Mutating a minibinder against ribosome-binding factor A

The binder covered a surface of ribosome-binding factor A, from a Saprospiraceae bacterium, that ran from one helix, across strands of a β-sheet, to a helix near the C-terminus. That surface mixed hydrophobic side chains with polar and charged ones, and the 83-residue binder lay against it with its first two helices.

Target sequence: MESIRQKQVAELIRRQFSMVLTAEGQYIYGNEGLVTVTDVKMSPDLGLAKIYLSVFNFLNKQEIILLMEGSSSKLKQALYSKIGKQLRIMPDLRYYLDDSLDEAQKMDQLFKKLHDEKQFGEE

Starting binder: SRRMRRMLLRLARYFFRLARRARRRGSKYLFKLYFKIFKNFFQQWKDVLEYDGGDMDEDERDIYDEIQDYPIEDLEDLFDLLQ

Backbone model:
Amino acid sequence: MESIRQKQVAELIRRQFSMVLTAEGQYIYGNEGLVTVTDVKMSPDLGLAKIYLSVFNFLNKQEIILLMEGSSSKLKQALYSKIGKQLRIMPDLRYYLDDSLDEAQKMDQLFKKLHDEKQFGEE
Amino acid sequence: SRRMRRMLLRLARYFFRLARRARRRGSKYLFKLYFKIFKNFFQQWKDVLEYDGGDMDEDERDIYDEIQDYPIEDLEDLFDLLQ
């Protein structure tokens, strides 16, 4: 069960970290694909922010997570510069893959396959 | 960058259309999934556009107009209700 404060801090971080990636992301993972902040979850003590990322158009999604982890000190500093006055304690950042985009693409492909089979009268 | 903006907005349109289709077919699960993805890409496009100075190119304008010509508030209300 999340507190109101956890939700408020999570939303603040979600918005501002997205802007950090807009400004800084290309220097971490380049400009060929997309990294999107899809959700942020705060620990109850507000000491940890779990940042969920959707990754599009990269060969190795786990490599993106490793790159984010390797740059986390720099990213945390950039985030702090935007929101440090609004937080008593700056949380640690952890990064996770969000597989919702993959799920959506799989469901769309299944839907297209069922339509093609129906058009030919085959099941 | 402009390349990033185009990719984001094209993805947003794609999932926007999927969300509308899912709504018409009564699939609450697929609607929630597609509309959430749409909102994420659309918001990120807005953020990158603002960072770049706020001026859409012609391709972006066409896509943006398609999205804004639809009563998106009805979809937002449904999404909020399903949460």

All structures and binding outcomes here are model predictions, and none was measured in an experiment. Each candidate was made from the parent sequence, the best design up to that point, and compared with it. Residues belong to the binder unless marked as the target's.

Candidate 1. I37L+F41L changed neighboring residues on helix 2, both of which rested on target L101. The candidate was predicted to bind worse and was dropped. L37 still reached target L101, but L41 lay on target T36 instead, and the binder shifted. Leucine probably covered this hydrophobic spot less well than branched isoleucine, the phenyl ring, or both.

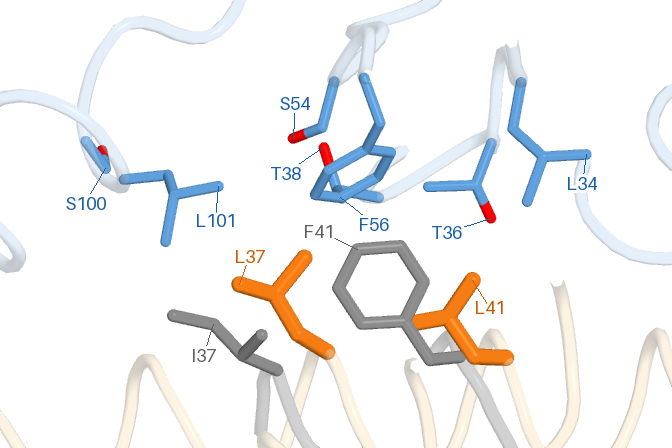
I37L+F41L near target T36 and L101, with old side chains in gray, new ones in orange and target residues in blue. The close-ups each come from a single predicted structure, whose polar contacts are dashed; a bond that most other predictions lack is treated as absent in the text.

Candidate 2. In D47L+L78I, the aspartate had hydrogen-bonded to target S18 and touched target M19, while L78 had no lasting contact. Predicted binding hardly changed, so the parent sequence stayed. L47 lay against target R15 and M19, and I78 remained off the interface. Nonpolar contact may have made up for the lost hydrogen bond.

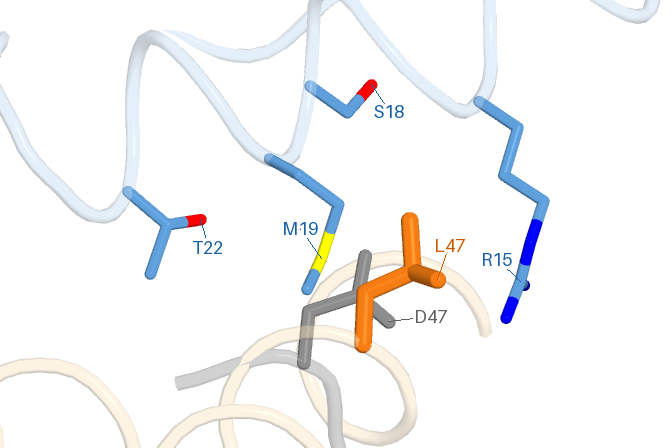
D47L beside target R15, S18 and M19.

Candidate 3. M7Q+Q43R replaced a methionine lying on target L34 and F56 and a glutamine with no regular partner. This pair was predicted to bind worse. Q7 kept only target L34, and the binder moved. R43 hydrogen-bonded to the backbone of target T38 but sat beside the positive target R14. Lost packing or charge repulsion could have contributed, and the starting design remained the parent.

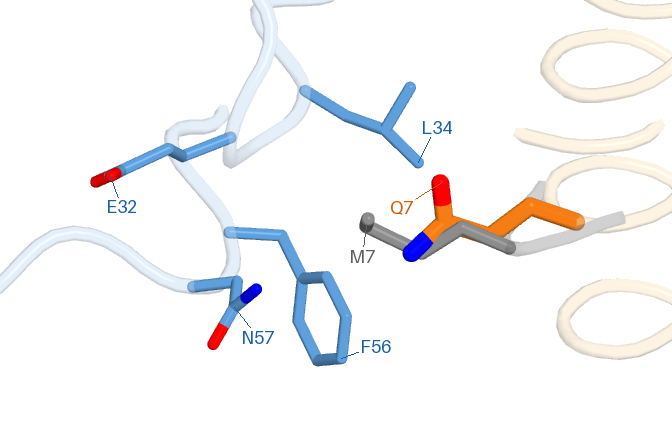
M7Q near target L34 and F56.

Candidate 4. L11A+D47L shortened the leucine that sat on target F56 and again removed the aspartate bonded to target S18. Predicted binding was far worse, and the pair was discarded. A11 only grazed target F56, L47 touched target R15, and the binder repositioned. Since D47L had been tolerated in candidate 2, the likelier cause was the loss of leucine's bulk against the aromatic ring.

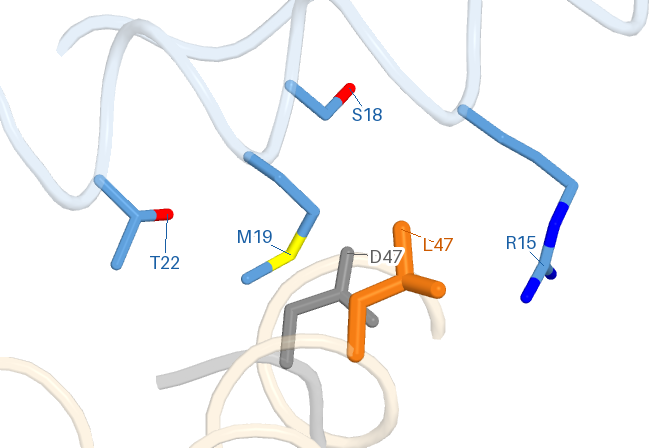
D47L with target R15, S18, M19 and T22.

Candidate 5. L30A+Y51M altered both ends of helix 2, where L30 touched target M107 and Y51 covered target T22 and A23. The model predicted worse binding, leaving the parent unchanged. A30 now met target F111, and M51 kept the tyrosine's partners. These local contacts did not explain the result, though elsewhere R21 lost its salt bridge to target D108 and Q44 its hydrogen bond to target T36.

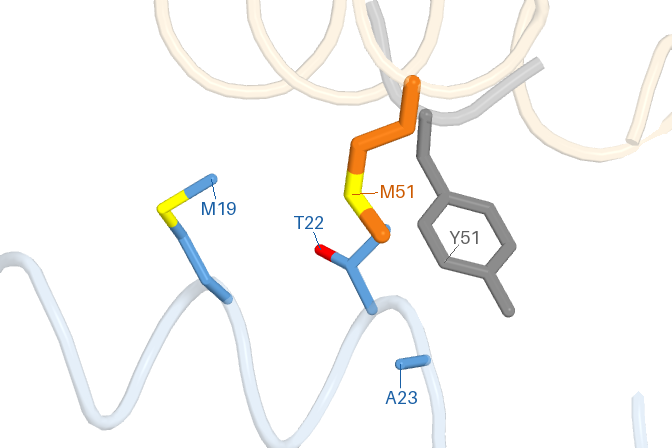
Y51M beside target M19, T22 and A23.

Candidate 6. M7Q+Q44N revisited the methionine on target L34 and F56 and shortened a glutamine that hydrogen-bonded to target T36 and the backbone of target V35. It was predicted to bind better and became the parent sequence. Q7 kept target L34. N44 lay on target T36 and hydrogen-bonded to target S18 and the backbone of target V37, as the binder settled into a new position. The shorter amide may have suited the space between the target's helix and strand, although no candidate tested it alone.

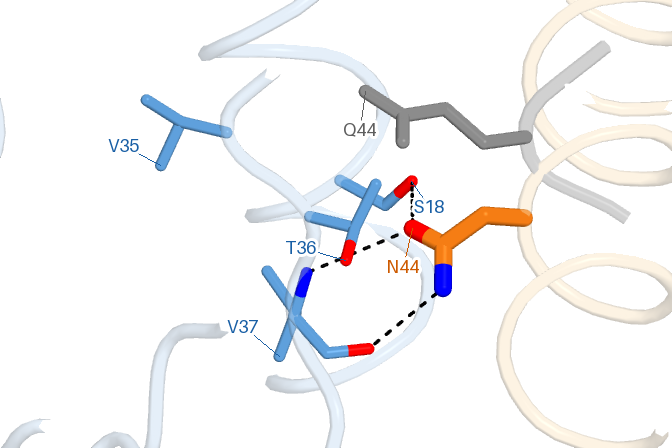
Q44N among target S18, V35, T36 and V37.

Candidate 7. Next came L18K+L30A. In the new parent, L18 had no persistent contact and L30 still touched target M107. Predicted binding was better again, and both mutations were carried forward. K18 formed a salt bridge with target D108, restoring a charge pairing that R21 had lost in candidate 6, while A30 fitted against target M107 and F111. The salt bridge was a plausible source of the gain, but the small alanine may also have let the helices nestle together.

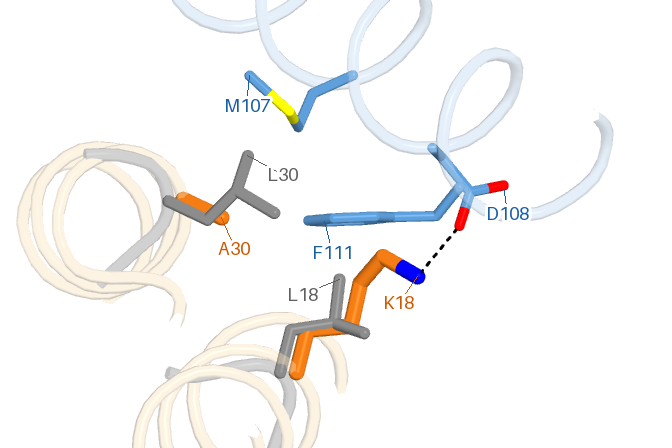
L18K+L30A facing target M107, D108 and F111.

Candidate 8. R20A+L81A trimmed two side chains that had no stable contact with the target. The candidate was predicted to bind about as well as the parent and was not adopted. Neither alanine reached the target, which probably explained why the mutations mattered so little.

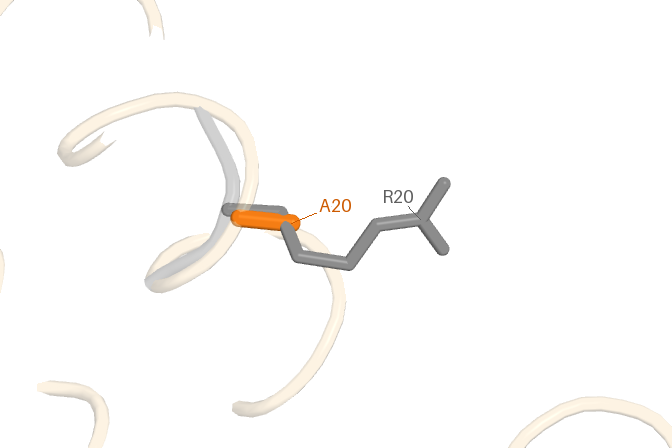
R20A, with no target residue close enough to be drawn.

Candidate 9. K18M+Y34Q removed the lysine paired with target D108 and the tyrosine resting on target A104. Worse binding was predicted, so the parent stood. M18 touched target D108 but had no charge to offer it, and Q34 found no consistent partner. Each mutation gave up an interaction, and either loss could have accounted for the decline.

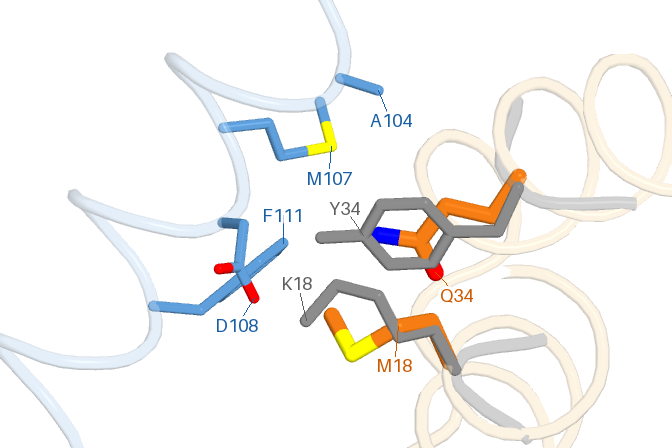
K18M+Y34Q near target A104, M107, D108 and F111.

Candidate 10. D47L+Y51M was made in a parent where D47 formed a salt bridge with target R14 and a hydrogen bond with target S18, and Y51 covered target M19, T22 and A23. The prediction was essentially unchanged, and the parent was kept. L47 lay across target R15, S18 and M19, while M51 retained target M19 and T22. This end of the interface seemed to accept nonpolar packing in place of polar bonds.

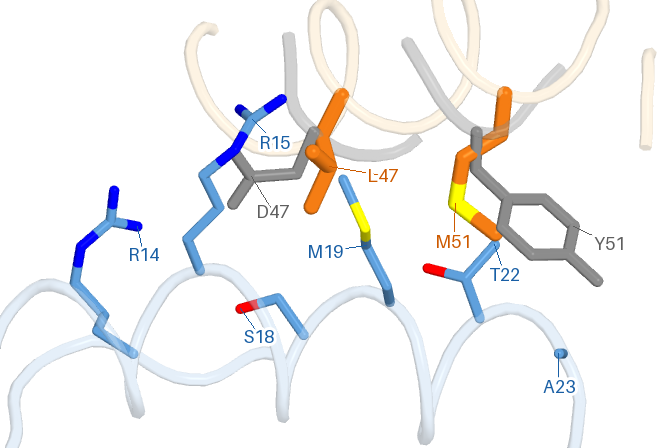
D47L+Y51M along target R14, R15, S18, M19 and T22.

Candidate 11. L8F+N44T enlarged a leucine on target L34 and replaced the asparagine that linked target S18 to the backbone of target V37. This candidate was predicted to bind worse and was set aside. F8 touched target L34 and T36, but T44 made neither hydrogen bond and only brushed target T36. Threonine was probably too short to span the gap, though a cost from the larger F8 could not be excluded.

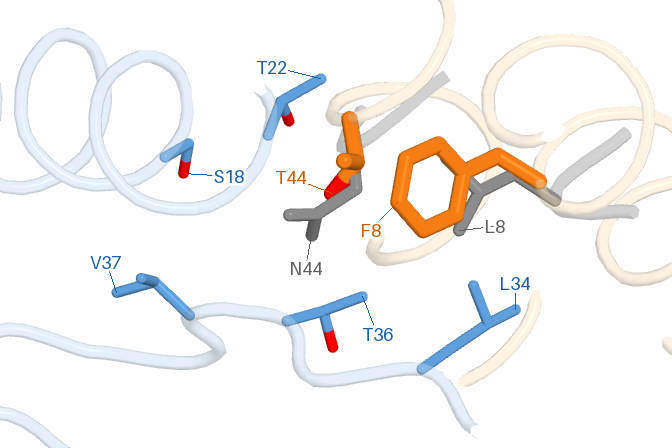
L8F+N44T near target S18, L34, T36 and V37.

Candidate 12. Q43R+D47L changed both residues that met target R14, Q43 through packing and D47 through a salt bridge. Predicted binding stayed level with the parent, which was retained. R43 again sat near target R14 and bonded to the backbone of target T38, while L47 touched target R15. The hydrogen bond may have offset the repulsion, and the result cautioned against blaming that like charge alone for candidate 3.

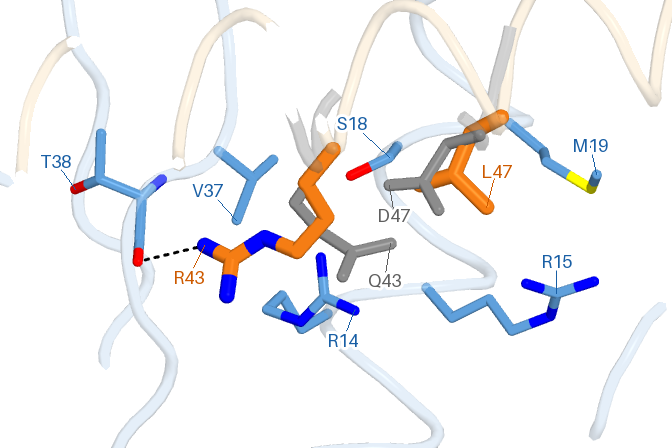
Q43R+D47L near target R14, R15 and T38.

Candidate 13. I37R+D47S replaced the isoleucine on target S100 and L101, along with the aspartate bonded to target R14 and S18. The pair was predicted to bind far worse and was rejected. The model could not place the binder with confidence, so no new contacts could be read. Position 47 had already tolerated losing its charge, which pointed to the long, charged arginine on a hydrophobic spot as the likelier problem.

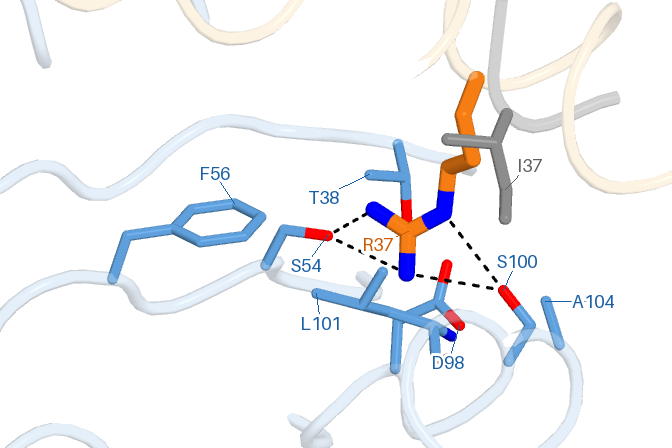
I37R near target D98, S100 and L101.

Candidate 14. In F15R+D47F, the original phenylalanine lay on target L101, and the aspartate engaged target R14 and S18. Binding was predicted to be worse, and neither mutation was kept. R15 formed a salt bridge with target D108, but K18 lost its own, and F47 merely rested on target S18. The binder apparently exchanged one salt bridge for another while giving up hydrophobic cover on target L101.

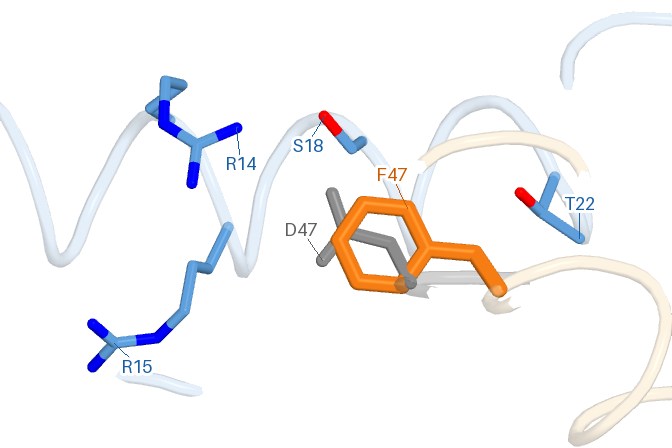
D47F beside target R14, R15 and S18.

Candidate 15. L33M+Y34E changed a leucine spanning target S100, E103 and A104 and the adjacent tyrosine on target A104. The prediction was for far worse binding, so the parent remained. M33 kept target E103 and A104, whereas E34 brought a negative charge close to target D108. R25 and A30 both lost target F111. Repulsion between the carboxylates probably loosened this end of the interface, though L33M may have contributed.

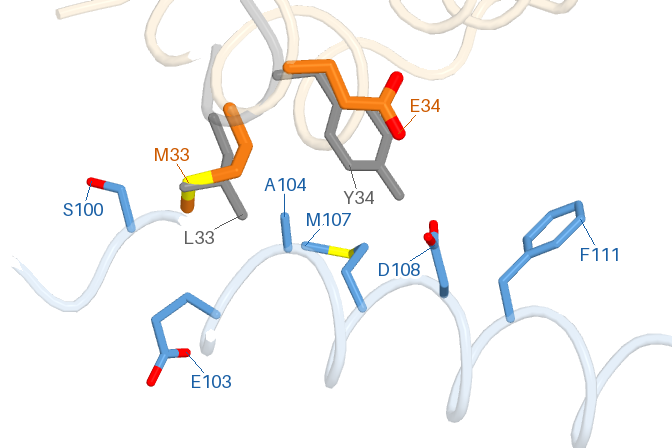
L33M+Y34E near target E103, A104, D108 and F111.

Candidate 16. A30L+I37Y restored leucine where alanine met target M107 and F111, and put tyrosine where isoleucine met target S100 and L101. It was predicted to bind far worse and went no further. L30 added target A104 to its contacts, while Y37 touched target T38 and L101 and hydrogen-bonded to target D98. However, the binder shifted and F41 left target L101. The extra bulk probably disturbed the fit by more than the new contacts could repay.

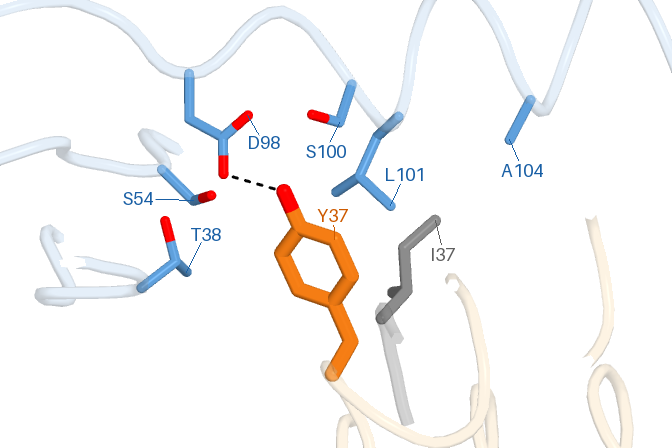
I37Y among target T38, D98, S100 and L101.

Candidate 17. Y34R+V48Y replaced the tyrosine on target A104 and a valine on target T22. No real change in binding was predicted, and the parent was kept. R34 formed a salt bridge with target D108, and Y48 stayed on target T22, but R25 and A30 lost target F111. The favorable charge may have balanced the lost packing, in contrast to the glutamate of candidate 15.

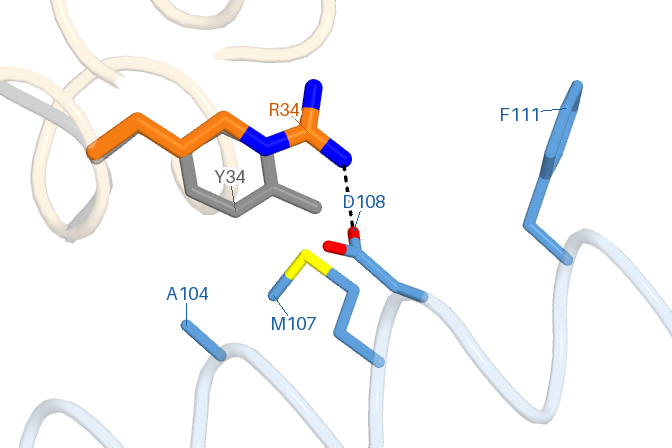
Y34R near target A104, D108 and F111.

Candidate 18. M4I+L11A changed a methionine that only skimmed target T22 and L34, and the leucine on target F56. This candidate was predicted to bind worse and was not kept. I4 rested on target T22, and A11 still touched target F56, but F41 lost target L101. As in candidate 4, alanine probably filled the space beside the ring less well than leucine.

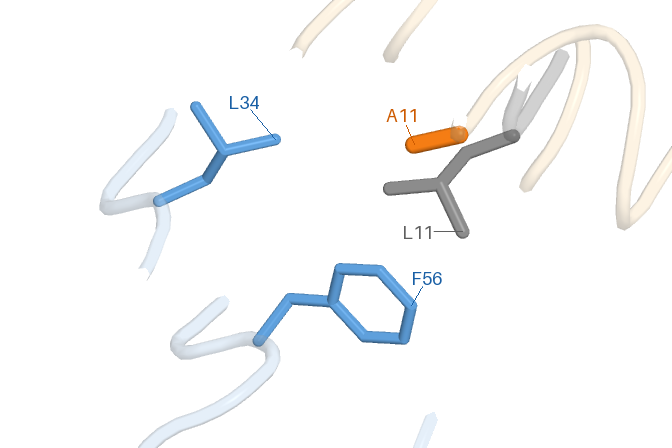
L11A beside target L34 and F56.

The best design overall was candidate 7, which carried M7Q+L18K+L30A+Q44N. It was predicted to bind better than the starting design, with a confidently modelled interface.

Final binder: SRRMRRQLLRLARYFFRKARRARRRGSKYAFKLYFKIFKNFFQNWKDVLEYDGGDMDEDERDIYDEIQDYPIEDLEDLFDLLQ

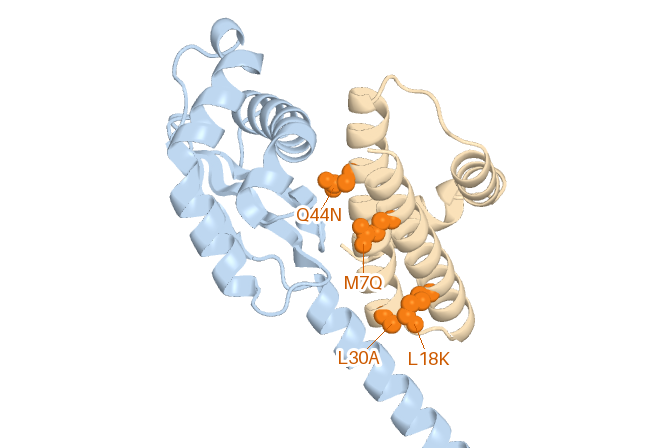
The whole final complex, with the target in pale blue, the binder in pale orange and side chains that differ from the start as orange spheres.

Because mutations came in pairs, the preferences of single positions were inferred. The predictions favored a hydrophobic center, with L11 on target F56, L8 on target L34, and F15, I37 and F41 around target L101. Along the target's C-terminal helix, they favored L33 and Y34 on target A104, a small residue at position 30 against target M107 and F111, and a positive K18 facing target D108. At position 44, they favored asparagine bridging target S18 and the backbone of target V37. Positions 43, 47, 48 and 51 appeared more forgiving, as did position 34 when given arginine.

The predictions argued against shrinking L11, putting arginine at position 15, replacing I37 with a charged or bulky side chain, losing the hydrogen bonds of N44, and placing an acidic residue beside target D108. Overall, they favored well-fitted nonpolar side chains at the center, with complementary polar and charged groups around them.